# Mutational analysis of a minibinder against a Frigoribacterium protein adenylyltransferase

A surface that mixes nonpolar side chains with carboxylates and exposed backbone poses a chemical problem: a binder must displace water while compensating any polar groups it buries. Such a site, on a protein adenylyltransferase from an unclassified Frigoribacterium, was the target of a 64-residue helical minibinder.

Target sequence, possibly one domain of the protein: MTVDPYYWPGTVVLANAFDIHDADELRRVEDDLAGTVLALLDAVDLPDEYGRELLCAIHSTVFGLIYPWAGRLRTVGITKGVGSFTPPEHLDAALHRFEDDLAEAPDGSDRPAFVAALARLYRDLNHVHPFREGNGRAQRAFWDLWCHEEGYRLDWASVTKDENDSACRAGDDGDLGPLEAMFDRVLLRAS

Starting binder: MDNFKKNLEMLKKIVEKFKEKKPEESKEKIDELFEIIENMPDFDKEEQIKQIKKMLKIFRKLMQ

This is the structural model for those sequences.
């Protein structure tokens, strides 16, 4: 991208409500704010239907004090490694397909089928990557809520960045085995 | 910022939930959070940011 409307002009630092122009300072403030709000998310009235509206509400809630664009789909493309996330002009359609696929997922009573569906849907939403920043945290909160409705919790603390990224890359290449193995390990009974 | 008032109202609701869960343990901190929210300036961005950072420190202590 030659021009990114999300950055402070002439920089690669996201424009933000705290008027922070230093990347490390922004990272620290964002981590503190987002981490605090995520820990309090169960006190927030969120949409009860799983899909785009809930995902956007989570993102708006968690990042709304930092970024004026929080909760809105991005308007620019994003590159990751050798590939790209969903083009911004395709985000609406991709999220609609995601909602349809999510509605067809098995419930949690068949754990192996639920894990397989979770792995596929997690890969799909990860590829959509609908926000300019904060996708990982918003998406993990989304999956926490979805799994909790089925009596499960996700042990994200046991997942390293390297495992997550490697499993997602394999899934993008058509091999869901690593994601399925990851979720088979981290999907625990809620109580 | 366009979302500021909406996010401030969301924070107020979060403080109400803390009051319901831990009223005796943290009354003074909860009262301080309400005071910051109620006295948040409408236009002074630097003061708004300062007060939000103060609220985050209080929230972190409540979460311990």
């Amino acid at each position: 991208m030659t021009v990114d409307p999300y950055y402070w002009p002439g920089t690669v630092v996201l424009a933000n409500a705290f008027d922070i122009h230093d990347a490390d300072e922004l990272r620290r403030v964002e981590d503190d704010l987002a981490g605090t709000v995520l820990a309090l998310l169960d006190a927030v009235d969120l949409p009860d239907e799983y899909g785009r509206e809930l995902l956007c509400a989570i993102h708006s809630t968690v990042f709304g004090l930092i970024y004026p664009w929080a909760g809105r789909l991005r308007t620019v493309g994003i590159t990751k490694g050798v590939g790209s996330f969903t083009p911004p002009e395709h985000l609406d359609a991709a999220l609609h397909r995601f909602e349809d696929d999510l509605a067809e997922a098995p419930d949690g009573s068949d754990r192996p089928a639920f894990v397989a569906a979770l792995a596929r849907l997690y890969r799909d939403l990860n590829h959509v990557h609908p926000f300019r920043e904060g996708n990982g945290r918003a998406q993990r909160a989304f999956w926490d809520l979805w799994c909790h409705e089925e009596g499960y919790r996700l042990d994200w603390a046991s997942v390293t960045k390297d495992e997550n990224d490697s499993a997602c890359r394999a899934g993008d290449d058509g091999d869901l085995g690593p994601l399925e193995a990851m979720f088979d390990r981290v999907l625990l009974r809620a109580s | 910022m366009d979302n500021f008032k909406k996010n401030l109202e969301m924070l107020k609701k979060i403080v109400e939930k803390f009051k319901e869960k831990k009223p005796e343990e943290s009354k003074e901190k909860i009262d301080e959070l309400f005071e910051i929210i109620e006295n948040m300036p409408d236009f002074d961005k630097e003061e708004q940011i300062k007060q939000i950072k103060k609220m985050l420190k209080i929230f972190r202590k409540l979460m311990q």

Each mutant was made from, and compared with, the best design so far, termed the baseline. All structures and binding outcomes were predicted computationally, and none was measured.

## 1. F4M, K17E, I52V and F59K

Should F4M, K17E, I52V and F59K be adopted, the prediction was that the target would be held more weakly. Neither this mutant nor the starting design could be placed reliably on the target, so contacts offered no explanation. The starting design remained the baseline.

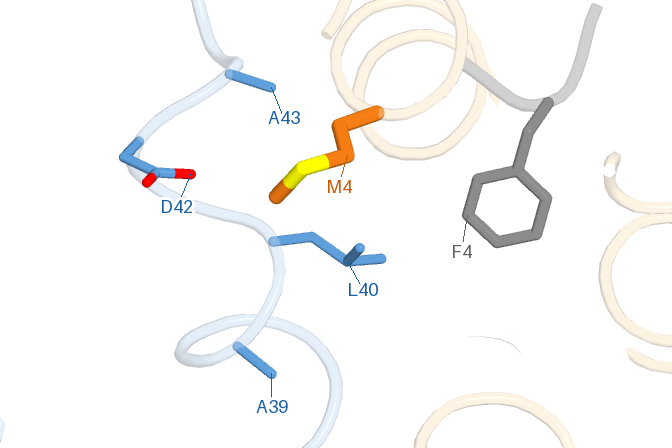
F4M in superposition near target A39, L40, D42 and A43, with the old side chain gray, the new one orange and target residues blue. Only one of the repeated predictions is pictured each time, with dashes for its possible hydrogen bonds; only those that persist from model to model count as bonds in the text.

## 2. E46K

Engineered into the baseline, E46K greatly tightened predicted binding and was carried forward. The binder now had a defined placement, although K46, in helix 3, made no consistent target contact. Reversing the charge may have eased repulsion from this acidic site, but direct contacts did not explain the gain.

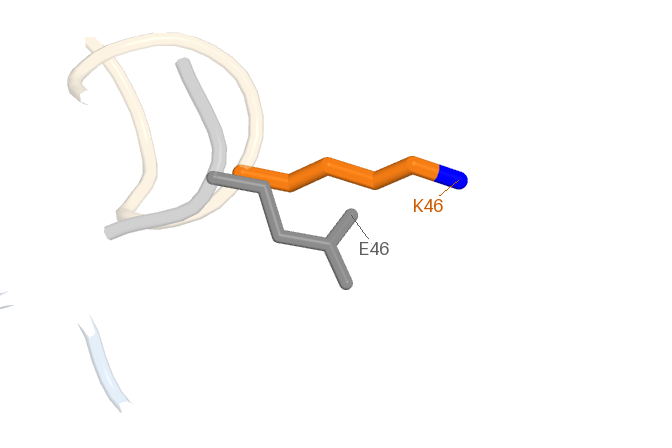
E46K in superposition, with no target residue near enough to be drawn.

## 3. N7D, L11M, K17R and F59I

With N7D, L11M, K17R and F59I, the modelled complex seemed far more loosely bound. In the baseline, N7 hydrogen-bonded to the backbone of target S60 and T61, L11 grazed target L65, K17 paired with target D45, and F59 lay against target L40. The mutant had no reliable placement. Aspartate lacks asparagine's side-chain hydrogen-bond donor, one possible cause among four changes.

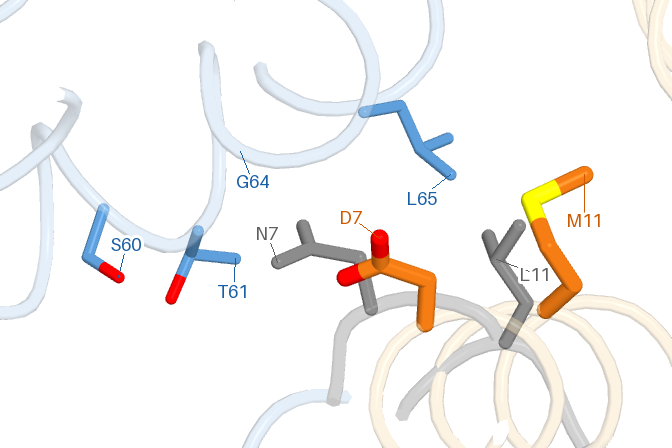
N7D and L11M beside target S60, T61, G64 and L65.

## 4. K45P

K45P appeared to render the binder far more potent than the baseline in predicted binding, and was retained. Proline kept the lysine's packing against target F18 and D19 but gave up a hydrogen bond to the backbone of target A17. Since it added no contact, its ring may instead have helped by stiffening the beginning of helix 3.

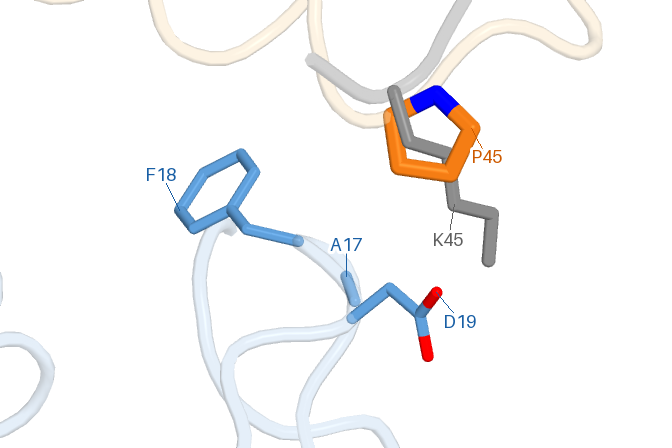
K45P beside target A17, F18 and D19.

## 5. F4Y, P45N, I52V and M63R

For F4Y, P45N, I52V and M63R, predicted affinity was sharply down, and no dependable binding mode remained. F4 and I52 had both covered target F18 and L65, P45 had met target F18 and D19, and M63 had rested on target A39 and L40. Each replacement was more polar or smaller, which plausibly weakened this packing, but their effects were not separated.

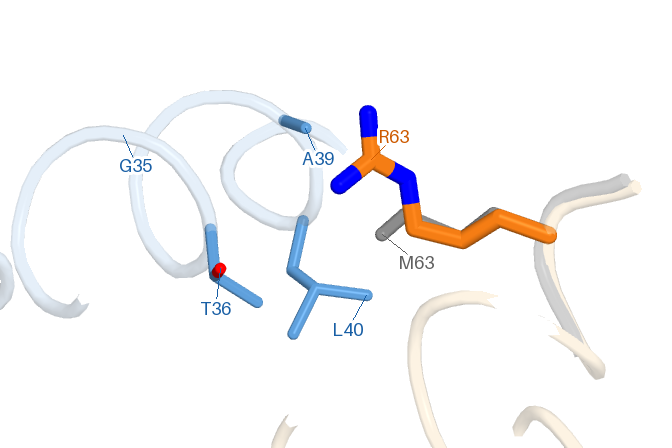
M63R in superposition near target G35, T36, A39 and L40.

## 6. L8N

Were L8N adopted, the target was expected to be held far more weakly. L8, in helix 1, had packed against target L65, and the mutant could not be positioned with confidence. An amide is a poor partner for a leucine side chain, and asparagine may also have destabilized the helix.

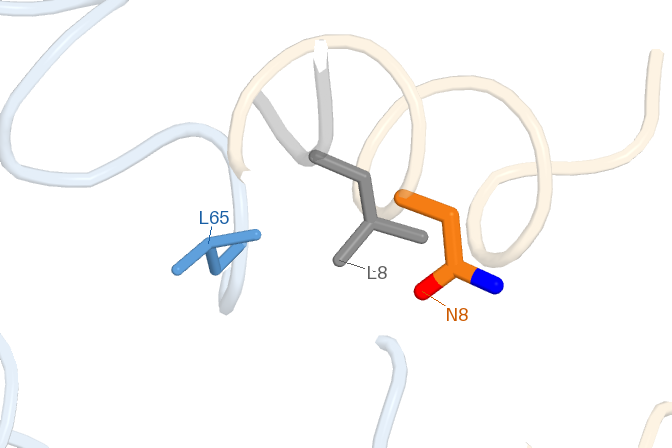
L8N beside target L65.

## 7. I49F

Introduced into the baseline, I49F roughly preserved predicted binding and was not kept. From helix 3, phenylalanine maintained contact with target F18 and V29 and also reached target I20. However, binder L8 lost target L65 and binder P45 lost target D19, suggesting that the larger ring traded contacts elsewhere for a local gain.

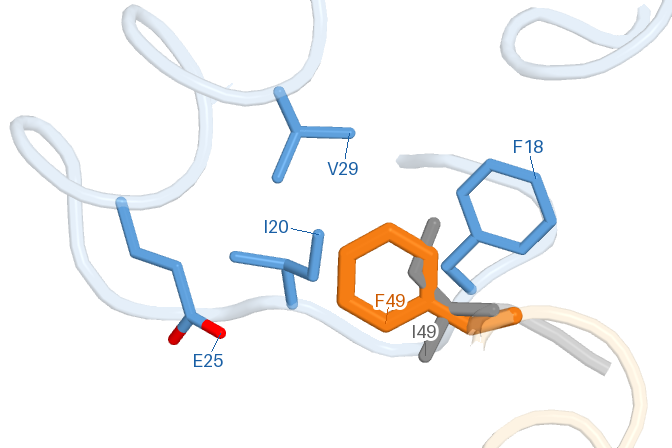
I49F among target F18, I20, E25 and V29.

## 8. L11R, I14F, K17R and I49L

With L11R, I14F, K17R and I49L, the computed complex seemed much looser. I14 had nestled among target L40, A43 and V44, whereas F14 met target V37 and T61. R11 pressed against nonpolar target L65, R17 lacked the lysine's salt bridge, and binder N3, N7 and M10 each lost an interaction. L49 kept the isoleucine's partners, so the pattern suggested a displaced helix 1 without implicating a single mutation.

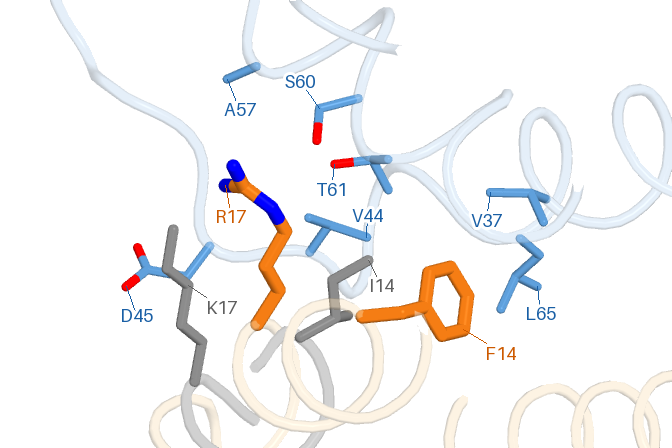
I14F and K17R in superposition near target V37, V44, D45 and T61.

## 9. N3L

N3L was predicted to make the binder more potent at binding the target, and entered the baseline. Near the start of helix 1, asparagine had touched target G64 and hydrogen-bonded to the backbone of target Y67, P68 and A70. Leucine instead packed against target G64, P68 and A70. Covering this glycine, proline and alanine surface was probably worth more than hydrogen bonds that water could also supply.

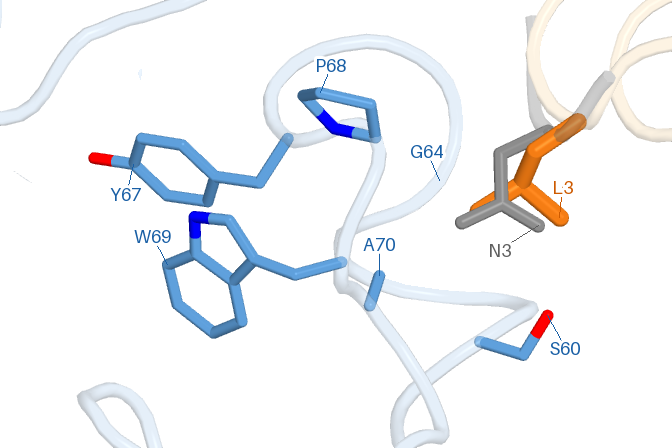
N3L beside target G64, Y67, P68 and A70.

## 10. L56N

For L56N, computed affinity fell steeply. Midway along helix 3, leucine had lain against D32, L33 and T36 of a target helix, whereas the mutant had no well-defined placement. Asparagine is only somewhat smaller, so the likely penalty was burying a polar amide where nonpolar packing had been.

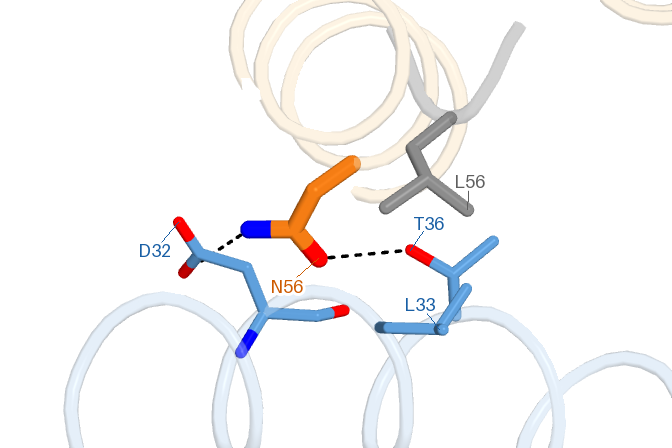
L56N beside target D32, L33 and T36.

## 11. I14K

Should I14K be adopted, the modelling indicated, the target would be held much more weakly. Isoleucine had occupied the nonpolar patch formed by target L40, A43 and V44, and no reliable complex emerged with lysine. The cost of stripping water from a charged amine probably outweighed any attraction to nearby target D45.

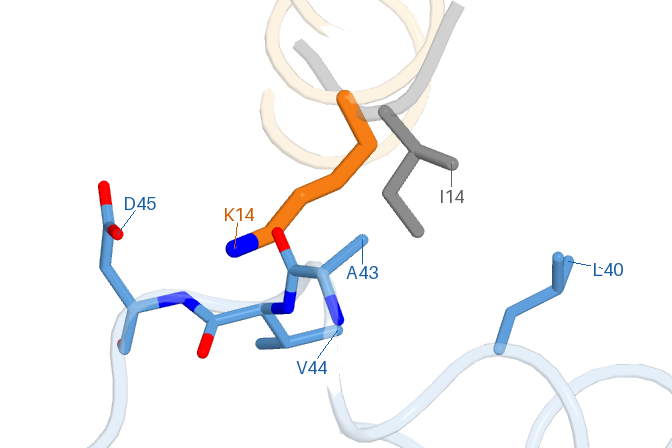
I14K in superposition near target L40, A43, V44 and D45.

## 12. I14V, I49L, K53L and R60K

Engineered together into the baseline, I14V, I49L, K53L and R60K tightened predicted binding, and all were carried forward. V14 kept target L40 and A43 but no longer reached target V44, while L49 added target I20. Position 53 exchanged a glancing contact with target V29 for one with target D32. K60 preserved the salt bridge to target D32 without arginine's hydrogen bond to target T36.

Elsewhere, binder I52 gained target L65, and binder N7 lost its bond to target S60. Better seating of helix 3 was a plausible explanation, although no mutation could be credited alone.

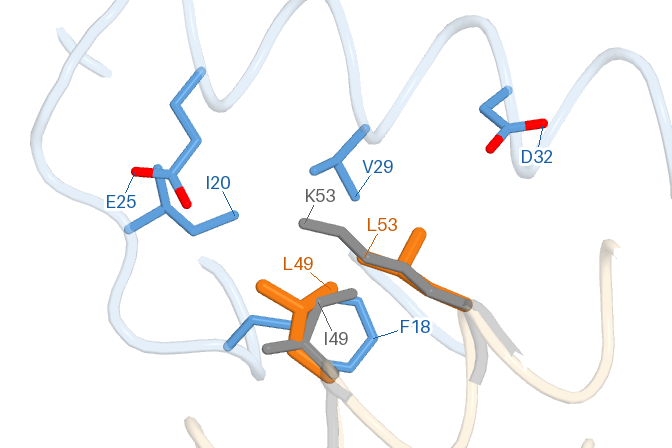
I49L and K53L near target F18, I20, E25, V29 and D32.

## 13. F4L, L49A, K60Y and M63E

With F4L, L49A, K60Y and M63E, the predicted complex seemed far more loosely bound, and its geometry became uncertain. F4L and L49A shrank two side chains that had covered target F18. K60Y removed the charge paired with target D32, and M63E put a carboxylate where methionine had met target A39 and L40. Any of these could have contributed.

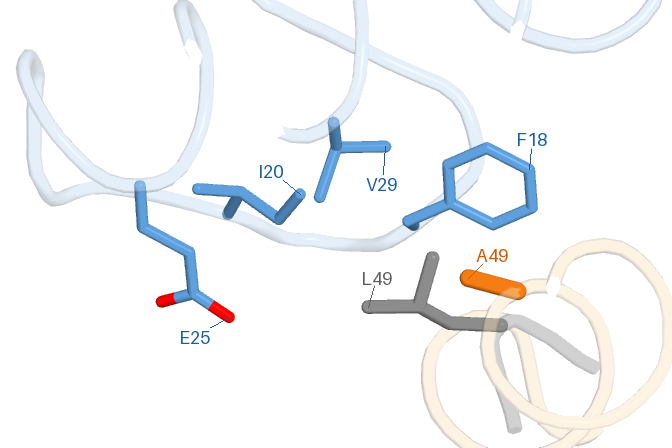
L49A in superposition near target F18, I20, E25 and V29.

## 14. M63L

M63L appeared to leave the binder about as potent as the baseline in predicted binding, and was not retained. At the end of helix 3, leucine kept target L40 but lost target A39, while binder N7 regained its bond to target S60. Either nonpolar side chain seemed adequate here.

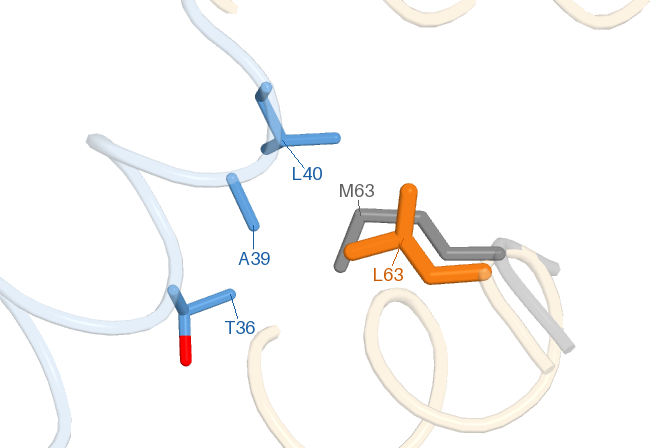
M63L beside target T36, A39 and L40.

## 15. L3Y, V14T, Q48M and L56A

For L3Y, V14T, Q48M and L56A, predicted affinity was markedly down. Y3 left target G64 and A70 and hydrogen-bonded to the backbone of target A17, while M48 packed against target F18, which glutamine had only brushed. T14 lost target L40, and A56 lost target D32 and L33. The new contacts, including one between binder L53 and target L33, apparently did not compensate, although the cause was not isolated.

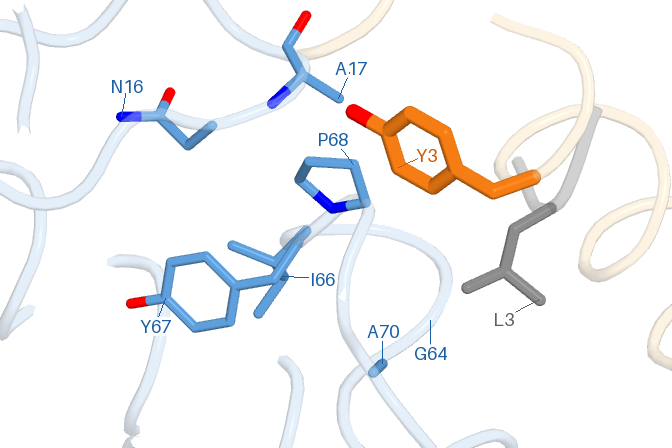
L3Y near target A17, G64, Y67, P68 and A70.

## 16. L3A, F4L, L11I and M63R

Were L3A, F4L, L11I and M63R adopted, a far weaker hold on the target was expected. A3 and L4 made only marginal contacts, binder L8 lost target L65, and binder L49 lost target I20. I11 did pack against target L65, and R63 formed a salt bridge with target D42 and a backbone hydrogen bond with target A39. These gains seemed insufficient to replace the packing at the start of helix 1.

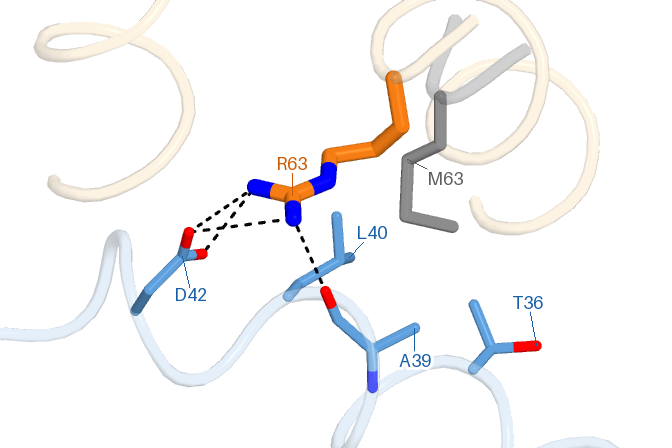
M63R beside target T36, A39, L40 and D42.

## 17. F43K

Built into the baseline, F43K left predicted binding essentially unchanged and was not kept. Neither side chain at this binder loop position contacted the target consistently, which probably explained why so large a chemical change was tolerated.

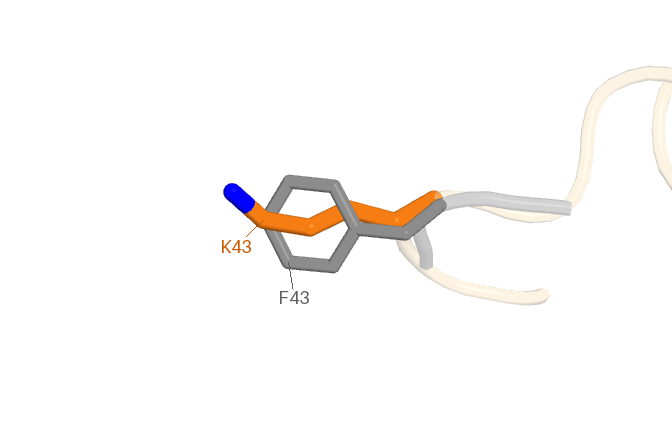
F43K, with no target residue near enough to be drawn.

## 18. K17N

With K17N, the modelled complex seemed about as tightly bound, and the baseline stood. In helix 1, lysine had packed against target A43, hydrogen-bonded to its backbone and formed a salt bridge with target D45. Asparagine merely grazed target A43, while binder N7 recovered its bond to target S60. The lysine's interactions may have contributed little, or their loss may have been offset.

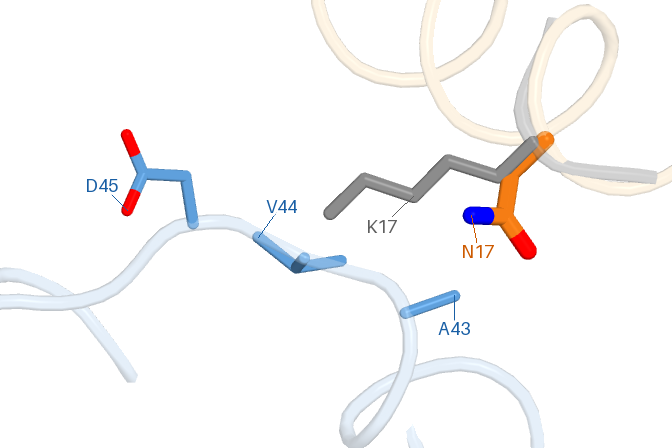
K17N beside target A43, V44 and D45.

## Final design and site preferences

The best design was mutant 12, which differed from the start by N3L, I14V, K45P, E46K, I49L, K53L and R60K. Its interface was modelled with confidence, and its predicted binding far exceeded that of the starting design.

Final binder: MDLFKKNLEMLKKVVEKFKEKKPEESKEKIDELFEIIENMPDFDPKEQLKQILKMLKIFKKLMQ

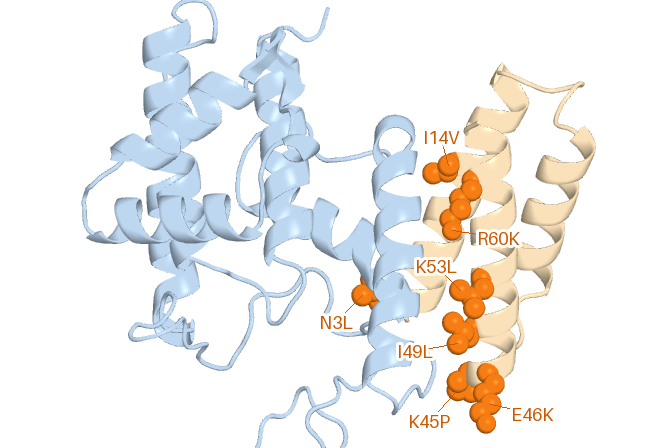
The final complex, with the target pale blue, the binder pale orange and side chains that differ from the start as orange spheres.

The predictions favored a largely nonpolar face spanning two binder helices. On helix 1, this meant leucine at position 3 over target G64, P68 and A70, F4 and L8 against target L65, and a compact aliphatic residue at position 14 against target L40 and A43. On helix 3, it meant a sizeable hydrophobic residue at position 49 among target F18, I20 and V29, I52 against target F18, L33 and L65, and L56 against target D32, L33 and T36. Binder F59 and either methionine or leucine at position 63 covered target L40.

Proline at binder position 45 and lysine at 46 gave the largest predicted gains, although neither added a steady contact of its own. A positive residue at position 60 paired with target D32 but was never tested alone, and the salt bridge from position 17 appeared dispensable. The predictions most clearly disfavored polar or charged residues at binder positions 8, 14 and 56. They also disfavored combinations that stripped nonpolar packing from several positions, even when new hydrogen bonds or salt bridges formed.